# An antibody Fv against a Pseudoalteromonas orphan protein

The Fv covers a largely helical surface of an orphan protein from Pseudoalteromonas, where aromatic and aliphatic side chains lie beside acidic ones. The target sequence may represent one domain of the protein. All structures and all gains or losses in binding here are computed, and none has been checked by experiment.

Target: MNQAVLFNDDVSFDAQLQQLTFSAMANGQLIQCVIELTNFKLANKNEALVYFQLYKFDYEELAEQLIEDEEYDDNGLIVITQEF

Starting Fv: VH: QVQLVQSGAEVKKPGSSVKVSCKASGGSIIKFITGWVRQAPGQGLEWVGSVTPVVDKANYARKFQGRVTITADKSSNIAYMELTSLRFEDTAVYYCARDLPHTIRDGKKRYTFSFDVWGQGTTVTVSS VL: QSALTQPPSASGSPGQSVTISCTGTYNDIGGYNYISWYQQHAGKVPKLMIFETSKRPSGVPDRFSGSKSGNTASLTVSGLQAEDEADYYCSSYNKTKYITVFGGGTKLTVL

Predicted structure:
Amino acid sequence: MNQAVLFNDDVSFDAQLQQLTFSAMANGQLIQCVIELTNFKLANKNEALVYFQLYKFDYEELAEQLIEDEEYDDNGLIVITQEF
Amino acid sequence: QVQLVQSGAEVKKPGSSVKVSCKASGGSIIKFITGWVRQAPGQGLEWVGSVTPVVDKANYARKFQGRVTITADKSSNIAYMELTSLRFEDTAVYYCARDLPHTIRDGKKRYTFSFDVWGQGTTVTVSS
Amino acid sequence: QSALTQPPSASGSPGQSVTISCTGTYNDIGGYNYISWYQQHAGKVPKLMIFETSKRPSGVPDRFSGSKSGNTASLTVSGLQAEDEADYYCSSYNKTKYITVFGGGTKLTVL
């Protein structure tokens, strides 16, 4: 019945990898979600966080769908390549 | 509150280009998505494209693909729309507009391309 | 041709209700809630009246309401007043193509 995915407010940015990472709780498990931003070349954490804030709901909605569909990679991560 | 002020009217010849500016005040343009909408005399609203200024990424209506470039300069707080190879039918008022940030749940915001703040419009006239 | 179809005109008497339709596809309307309505008086800039299909921005009176059924969105203006005479445009955002489309507009006349 309860299918809730709860997202933590813990986003971080790795400038070398051009990745945003945030976590969720689903079914009592901590799940790491990674957004791969290959086309943007974001210069710093502040710009990456501004971008994430603009699309936070969309990324969380997509992550929730992927978690429900059990679309984990080989390392147990939810990997998102969508750029909005 | 955010206000959008556009550059002045332009008179251009067919085949030339125009670049319209849209300066934001009362807030940083990196905090919102900027759209461009035009209206030919006596006609309806037509979306041209939009830009996400923090990443300088634009999306365009198919009709304008290849002739329009929409950009943003974060340091000056100005968005731009450039339209090339102008035709008589490009005569219109060109508006910039802010996408409405609204709270969906838990303080989260989503942009739905619903334009709540509009510039005053820039009249572009294409005549020979 | 506009991707969203609106009637070119609508009319009603003061105090009546008028509904303006906006018909599109599943991807524009039926499957998503990214529908907006704009009011434009002659010579003025457009004003957002409805977003996310049925929500009103601050300052828009509750006599303006939005809804959808299938692939048709509707703007209902109840308790018509003379100042409601304007052009009305629907728009939708296509999340999969990242484009916005407008309807062709409806001229609302208050009789």

Numbering is sequential along each chain and follows no antibody scheme. Binder residues are marked heavy or light, and all others belong to the target.

In the starting model, heavy CDR-H1 and CDR-H2 cover target Val50, Tyr51 and Tyr55, while CDR-H3 meets Leu54, Phe57 and nearby glutamates. Light CDR-L3 reaches target Asp58, Glu61 and the tail ending at Phe84. Each design is compared with the parent sequence, the best one up to that point.

## 1. Heavy 52, 110 and 111

Heavy p.Thr52Asp + p.Arg110Trp + p.Tyr111Phe is predicted to bind far worse. In the parent, heavy Thr52 hydrogen-bonds to target Tyr55, heavy Arg110 pairs with Glu61 and rests on Phe57, and heavy Tyr111 touches Leu54. The variant cannot be placed reliably, but a lost salt bridge and a new charge beside an aromatic ring are plausible costs.

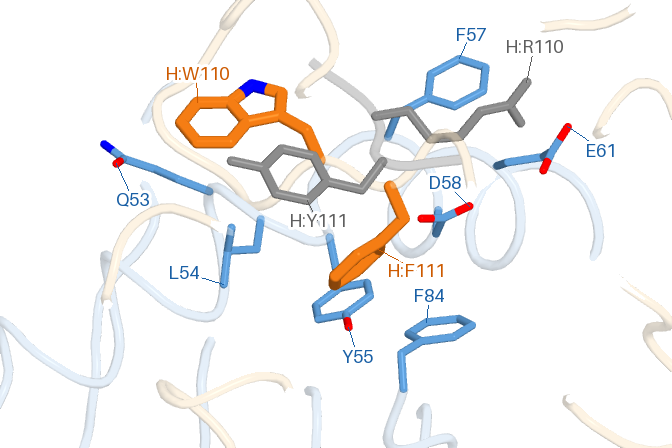
Heavy p.Arg110Trp + p.Tyr111Phe is overlaid on the parent pose near target Leu54, Phe57 and Glu61, with old side chains gray, new ones orange and target residues blue. These views use one predicted model apiece and draw its polar contacts as dashes; some don't hold up in repeat predictions, and the text doesn't count them.

## 2. Heavy 110, light 53 and 98

Predicted binding worsens with heavy p.Arg110His + light p.Thr53Val + light p.Tyr98Arg. Histidine is shorter than arginine and mostly neutral, so it probably pairs poorly with target Glu61. Light Tyr98 originally hydrogen-bonds to target Gln82 and lies against Phe84, while light Thr53 has no consistent contact. The new arrangement is uncertain.

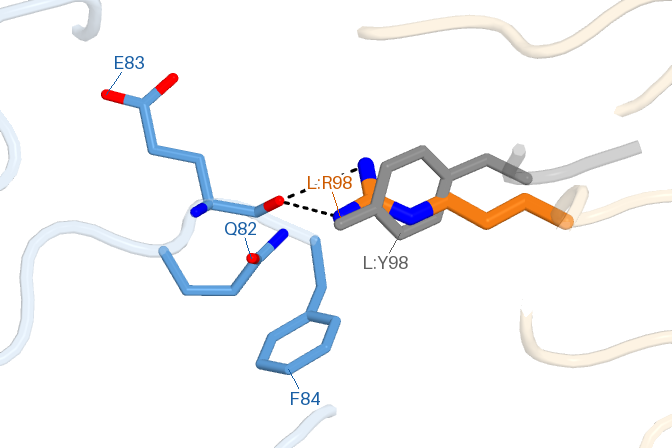
Light p.Tyr98Arg is shown beside target Gln82, Glu83 and Phe84.

## 3. Heavy 105, light 95 and 98

Heavy p.Arg105Leu + light p.Lys95Leu + light p.Tyr98Phe is predicted to bind worse. Heavy Arg105 only grazes target Phe57. The light edits remove the charge that pairs with target Asp58 and Glu61, along with a hydroxyl near Gln82. These polar losses may matter, though no dependable structure shows it.

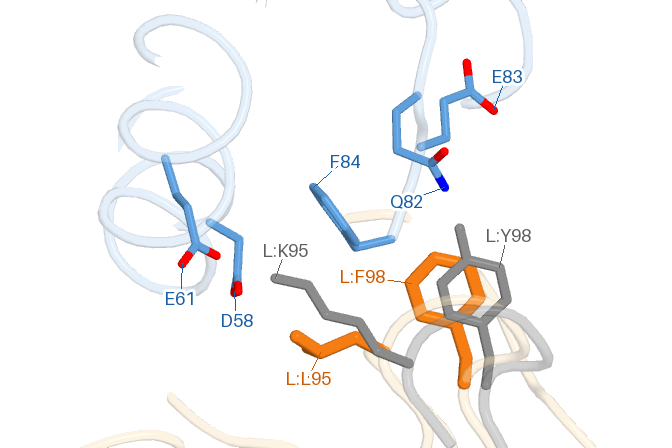
Light p.Lys95Leu + p.Tyr98Phe is overlaid on the parent pose near target Asp58, Glu61 and Gln82.

## 4. Heavy 33, 55 and 111

With heavy p.Ile33Tyr + p.Val55Leu + p.Tyr111Trp, the Fv is predicted to bind much worse. Heavy Ile33 originally meets target Tyr55, heavy Val55 sits among Phe40, Leu42 and Tyr51, and heavy Tyr111 meets Leu54. Every replacement is larger, so crowding is possible, but the complex is unresolved.

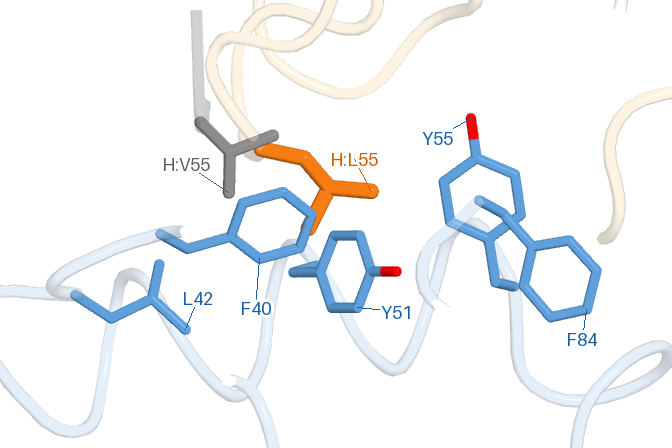
Heavy p.Val55Leu is superimposed on the parent pose among target Phe40, Leu42 and Tyr51.

## 5. Heavy 111

Heavy p.Tyr111Lys is predicted to bind worse. An aromatic ring against target Leu54 gives way to a flexible, charged chain whose position is uncertain. The ring probably offers the better packing surface.

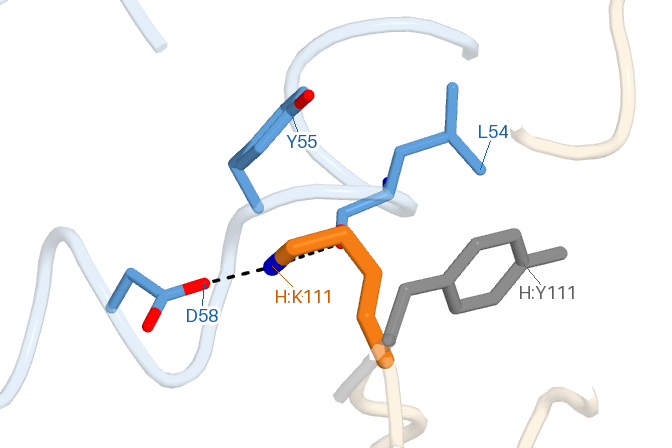
Heavy p.Tyr111Lys appears with target Leu54, Tyr55 and Asp58.

## 6. Heavy 30 and 110, light 95

The combination heavy p.Ile30Val + heavy p.Arg110Glu + light p.Lys95Arg gives worse predicted binding. It shortens the side chain on target Val50, puts an acid where arginine paired with Glu61, and reshapes the positive group at Asp58. Charge repulsion is a reasonable suspect, but there is no trustworthy pose and the edits cannot be separated.

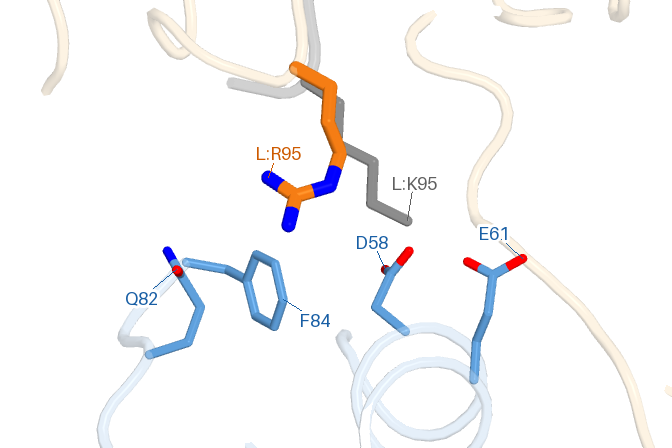
Light p.Lys95Arg is overlaid on the parent pose beside target Asp58 and Glu61.

## 7. Heavy 55, 104 and 110

Heavy p.Val55Leu + p.Ile104Trp + p.Arg110Lys is predicted to bind far worse. Heavy Ile104 and Arg110 both lie against target Phe57 in the parent, and their replacements cannot be positioned with confidence. As in design 4, leucine at heavy 55 accompanies a large loss. It may fit poorly by target Phe40 and Tyr51, although neither design isolates it.

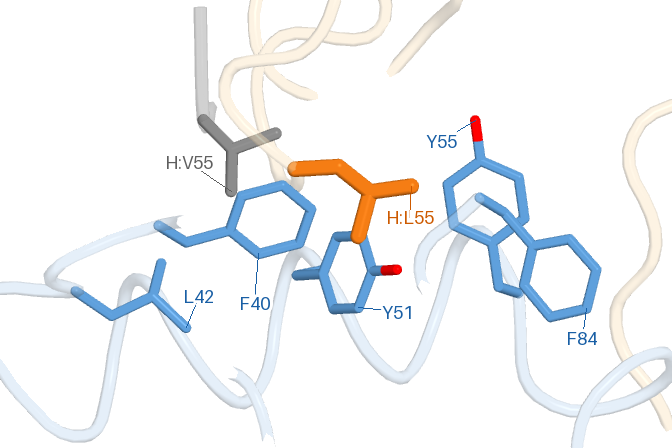
Heavy p.Val55Leu is laid onto the parent pose near target Phe40, Tyr51 and Tyr55.

## 8. Heavy 54

The single edit heavy p.Val54Gln makes predicted binding far worse. Valine nestles against target Glu47, Val50 and Tyr51. Glutamine yields no reliable complex, which suggests that a longer, polar side chain is ill suited to this stretch of helix.

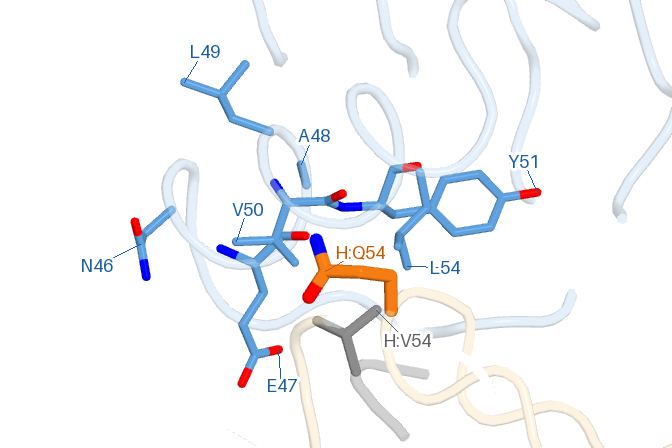
Heavy p.Val54Gln is overlaid on the parent pose against target Glu47, Val50 and Tyr51.

## 9. Heavy 30

Heavy p.Ile30Val alone is predicted to bind worse. Isoleucine touches target Val50, and valine, one carbon smaller, may reach it less well, though its placement is unsure. This edit could also account for some of the loss in design 6. The starting Fv remains the parent sequence.

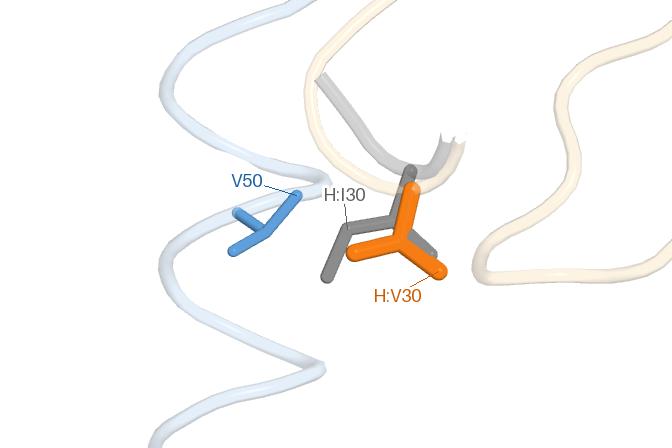
Heavy p.Ile30Val is shown next to target Val50.

## 10. Heavy 113

Heavy p.Phe113Trp is predicted to bind better and is carried forward. Phenylalanine has no lasting target contact, whereas the larger indole reaches target Tyr55, which may explain the gain.

The surroundings shift too. Heavy Lys57 gains hydrogen bonds to the backbone of target Glu83 and Phe84, and heavy Pro101 meets Leu54. Heavy Lys108 loses its salt bridge to target Glu60, heavy Arg110 leaves Phe57, and heavy Tyr111 leaves Leu54.

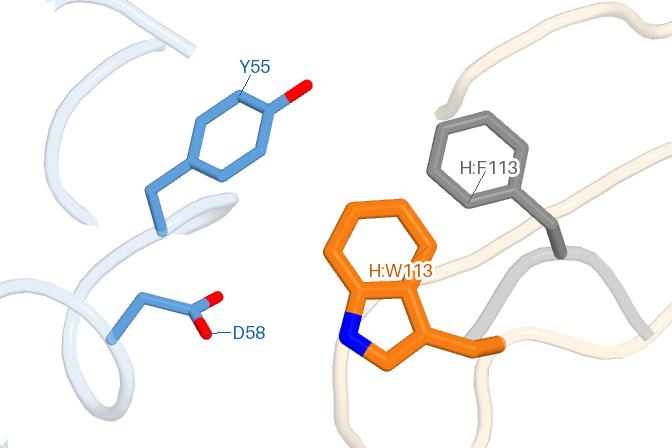
Heavy p.Phe113Trp appears with target Tyr55 and Asp58.

## 11. Heavy 54, 57 and 101

Heavy p.Val54Tyr + p.Lys57Leu + p.Pro101Thr is predicted to bind far worse than the new parent sequence. The edits add bulk by target Val50 and Tyr51, remove the lysine bonded to the target's tail, and replace the proline on Leu54 and Tyr55. Any of these could hurt, and the model settles on no clear geometry.

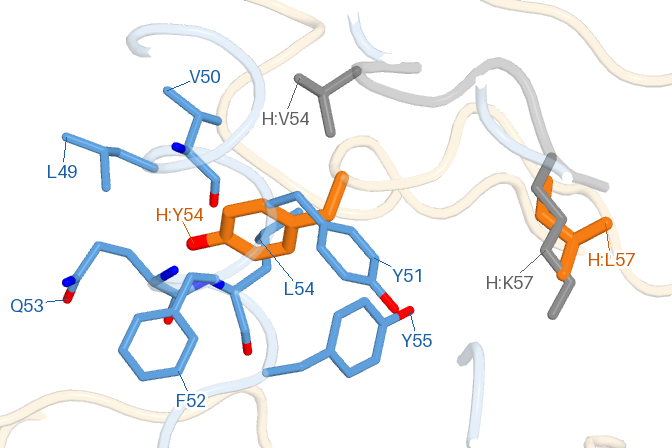
Heavy p.Val54Tyr + p.Lys57Leu is overlaid on the parent pose near target Val50, Tyr51 and Tyr55.

## 12. Heavy 102, light 35 and 98

For heavy p.His102Tyr + light p.Ile35Leu + light p.Tyr98Arg, the prediction is worse binding. Heavy His102 hydrogen-bonds to the backbone of target Gln53 and Leu54 and contacts Leu54, Lys56 and Phe57, while tyrosine merely leans on Gln53. Light Arg98 trades a hydrogen bond to target Gln82 for a salt bridge to Asp58, and light 35 stays off the interface. The new charge pair apparently cannot offset the losses.

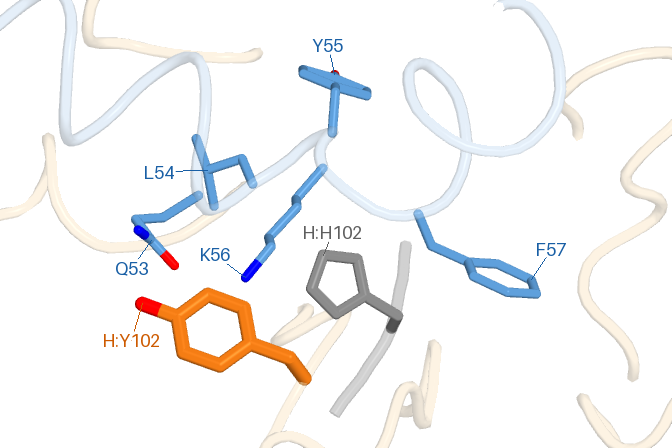
Heavy p.His102Tyr is shown along target Gln53 to Phe57.

## 13. Heavy 31

With heavy p.Lys31Tyr, the Fv is predicted to bind worse. Lysine only brushes target Val50 and Leu54. Tyrosine settles onto Val50, but heavy Ile30 loses that same contact and heavy Pro101 comes off Leu54. The ring seems to displace useful packing.

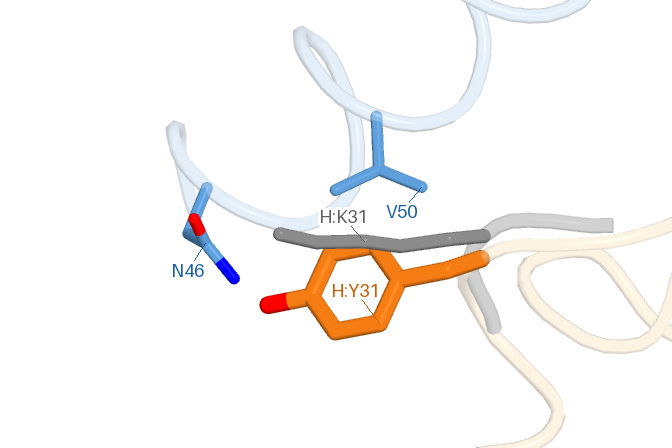
Heavy p.Lys31Tyr is drawn with target Asn46 and Val50.

## 14. Heavy 113

Heavy p.Trp113Tyr improves predicted binding and enters the parent sequence. Packing against target Tyr55 gives way to a hydrogen bond with Asp58. Heavy His102 adds bonds to the backbone of target Lys56 and Phe57, while heavy Thr52 loses its bond to Tyr55. Both replacements for the original phenylalanine reach the target, and tyrosine's hydroxyl appears especially well matched to the carboxylate.

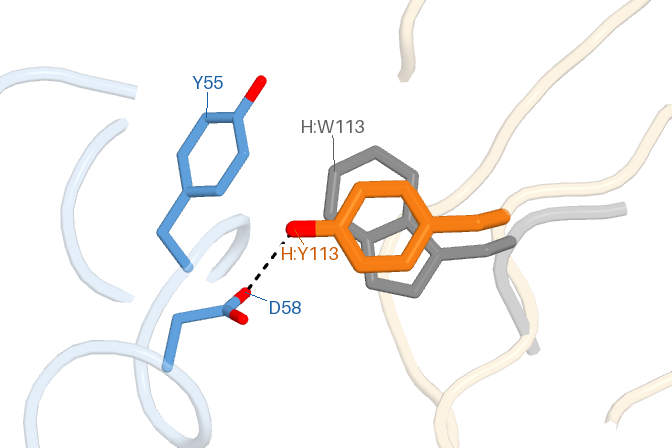
Heavy p.Trp113Tyr is shown beside target Tyr55 and Asp58.

## 15. Heavy 111

On this parent, heavy p.Tyr111Lys is predicted to bind far worse. The tyrosine now lies on target Phe57 and Asp58 and hydrogen-bonds to the Phe57 backbone. Lysine moves to target Leu54 and Tyr55, and heavy Pro101 loses its hold on both. Although heavy Ile33 and Thr52 regain target Tyr55, disruption of CDR-H3 may explain a steeper loss than in design 5.

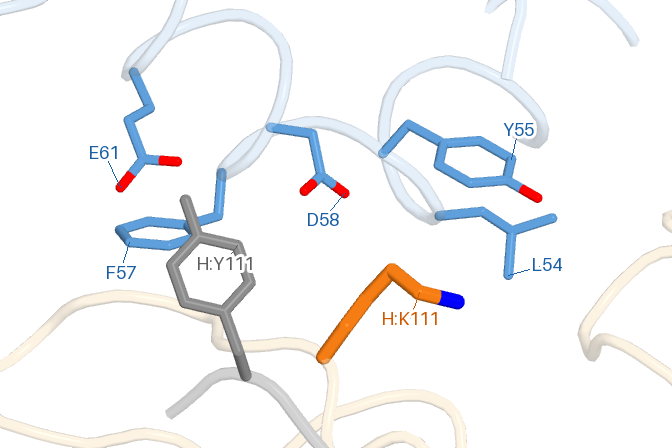
Heavy p.Tyr111Lys appears among target Leu54, Tyr55, Phe57 and Asp58.

## 16. Heavy 102

Heavy p.His102Trp is predicted to bind much worse. Histidine hydrogen-bonds to the backbone of target Gln53, Leu54, Lys56 and Phe57. Tryptophan has no well-defined placement, so the larger ring may be hard to accommodate in this particular sequence.

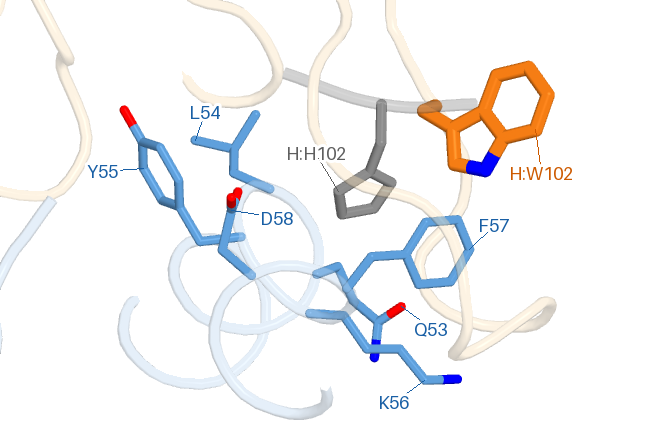
Heavy p.His102Trp is overlaid on the parent pose along target Gln53 to Asp58.

## 17. Heavy 31, 102 and 105

Heavy p.Lys31Ser + p.His102Trp + p.Arg105Leu is predicted to bind better, and all three edits are carried forward. Heavy Trp102 now hydrogen-bonds to the backbone of target Gln53 and Leu54 and rests on Lys56 and Phe57. Heavy Tyr111 gains contact with target Glu61, while light Lys95 loses its salt bridge there.

Like the residues they replace, heavy Ser31 only skims the target and heavy Leu105 has no stable contact. Comparison with design 16 implies that one or both make tryptophan acceptable, but the contacts do not explain how.

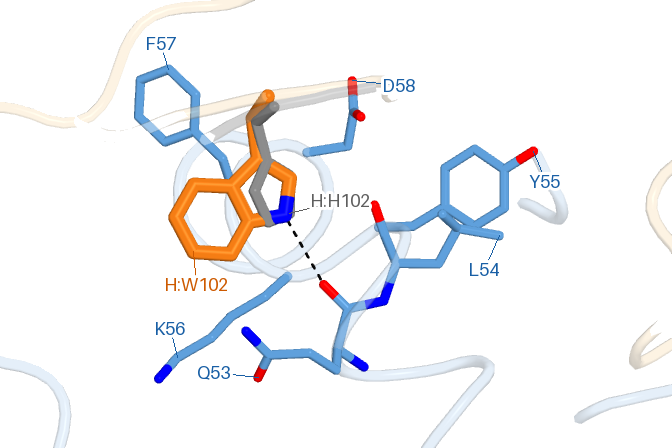
Heavy p.His102Trp is shown with target Gln53, Leu54, Lys56 and Phe57.

## 18. Heavy 32, 52 and 101

Heavy p.Phe32Ile + p.Thr52Ile + p.Pro101Gly leaves predicted binding far worse. Heavy Phe32 and Thr52 have only marginal target contact in the parent, while heavy Pro101 sits on target Leu54 and Tyr55. Glycine removes that ring and may loosen the loop, but without a reliable pose or separate edits the cause stays open.

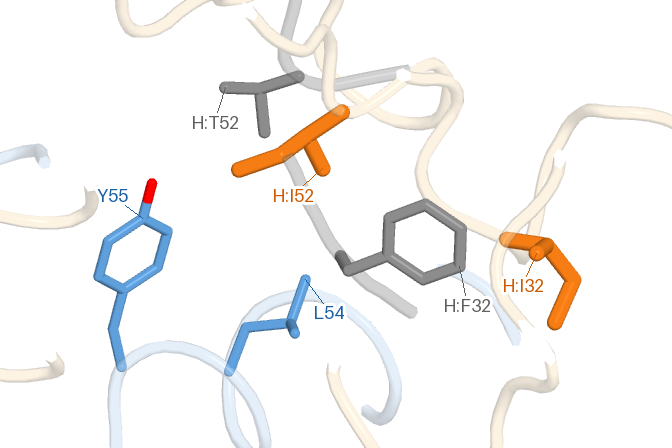
Heavy p.Phe32Ile + p.Thr52Ile is drawn near target Leu54 and Tyr55.

## The resulting Fv

Design 17 is the best overall and is predicted to bind far better than the start. It carries heavy p.Lys31Ser + p.His102Trp + p.Arg105Leu + p.Phe113Tyr, and its interface is modelled with confidence.

Final Fv: VH: QVQLVQSGAEVKKPGSSVKVSCKASGGSIISFITGWVRQAPGQGLEWVGSVTPVVDKANYARKFQGRVTITADKSSNIAYMELTSLRFEDTAVYYCARDLPWTILDGKKRYTYSFDVWGQGTTVTVSS VL: QSALTQPPSASGSPGQSVTISCTGTYNDIGGYNYISWYQQHAGKVPKLMIFETSKRPSGVPDRFSGSKSGNTASLTVSGLQAEDEADYYCSSYNKTKYITVFGGGTKLTVL

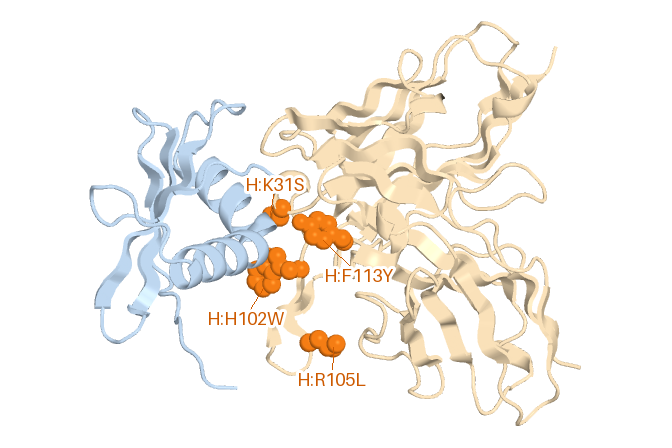
The whole complex shows the target in pale blue and the binder in pale orange, with side chains that differ from the start as orange spheres.

## What this target wants from a binder

Around target Val50 and Tyr51, the predictions favor branched aliphatic side chains. Single edits support isoleucine at heavy 30 and valine at heavy 54, while valine at heavy 55 has support only from combined edits.

From target Gln53 to Glu61, they favor rings and hydrogen-bond donors: heavy Pro101 on Leu54 and Tyr55, heavy Tyr111 on Phe57, and heavy Tyr113 bonded to Asp58. Heavy 102 does best when it bonds to the target backbone, either as histidine or as tryptophan accompanied by heavy Ser31 and Leu105.

Lysines meet the target's acids in the final model, with heavy Lys74 at Glu47, heavy Lys109 at Glu60 (though also near the like-charged Lys56) and light Lys95 at Asp58. Heavy Lys57 and light Tyr98 hold the backbone of the target's tail. None of these positions is tested alone.

The predictions argue against glutamine at heavy 54, valine at heavy 30, tyrosine at heavy 31, lysine at heavy 111, and tryptophan introduced by itself at heavy 102.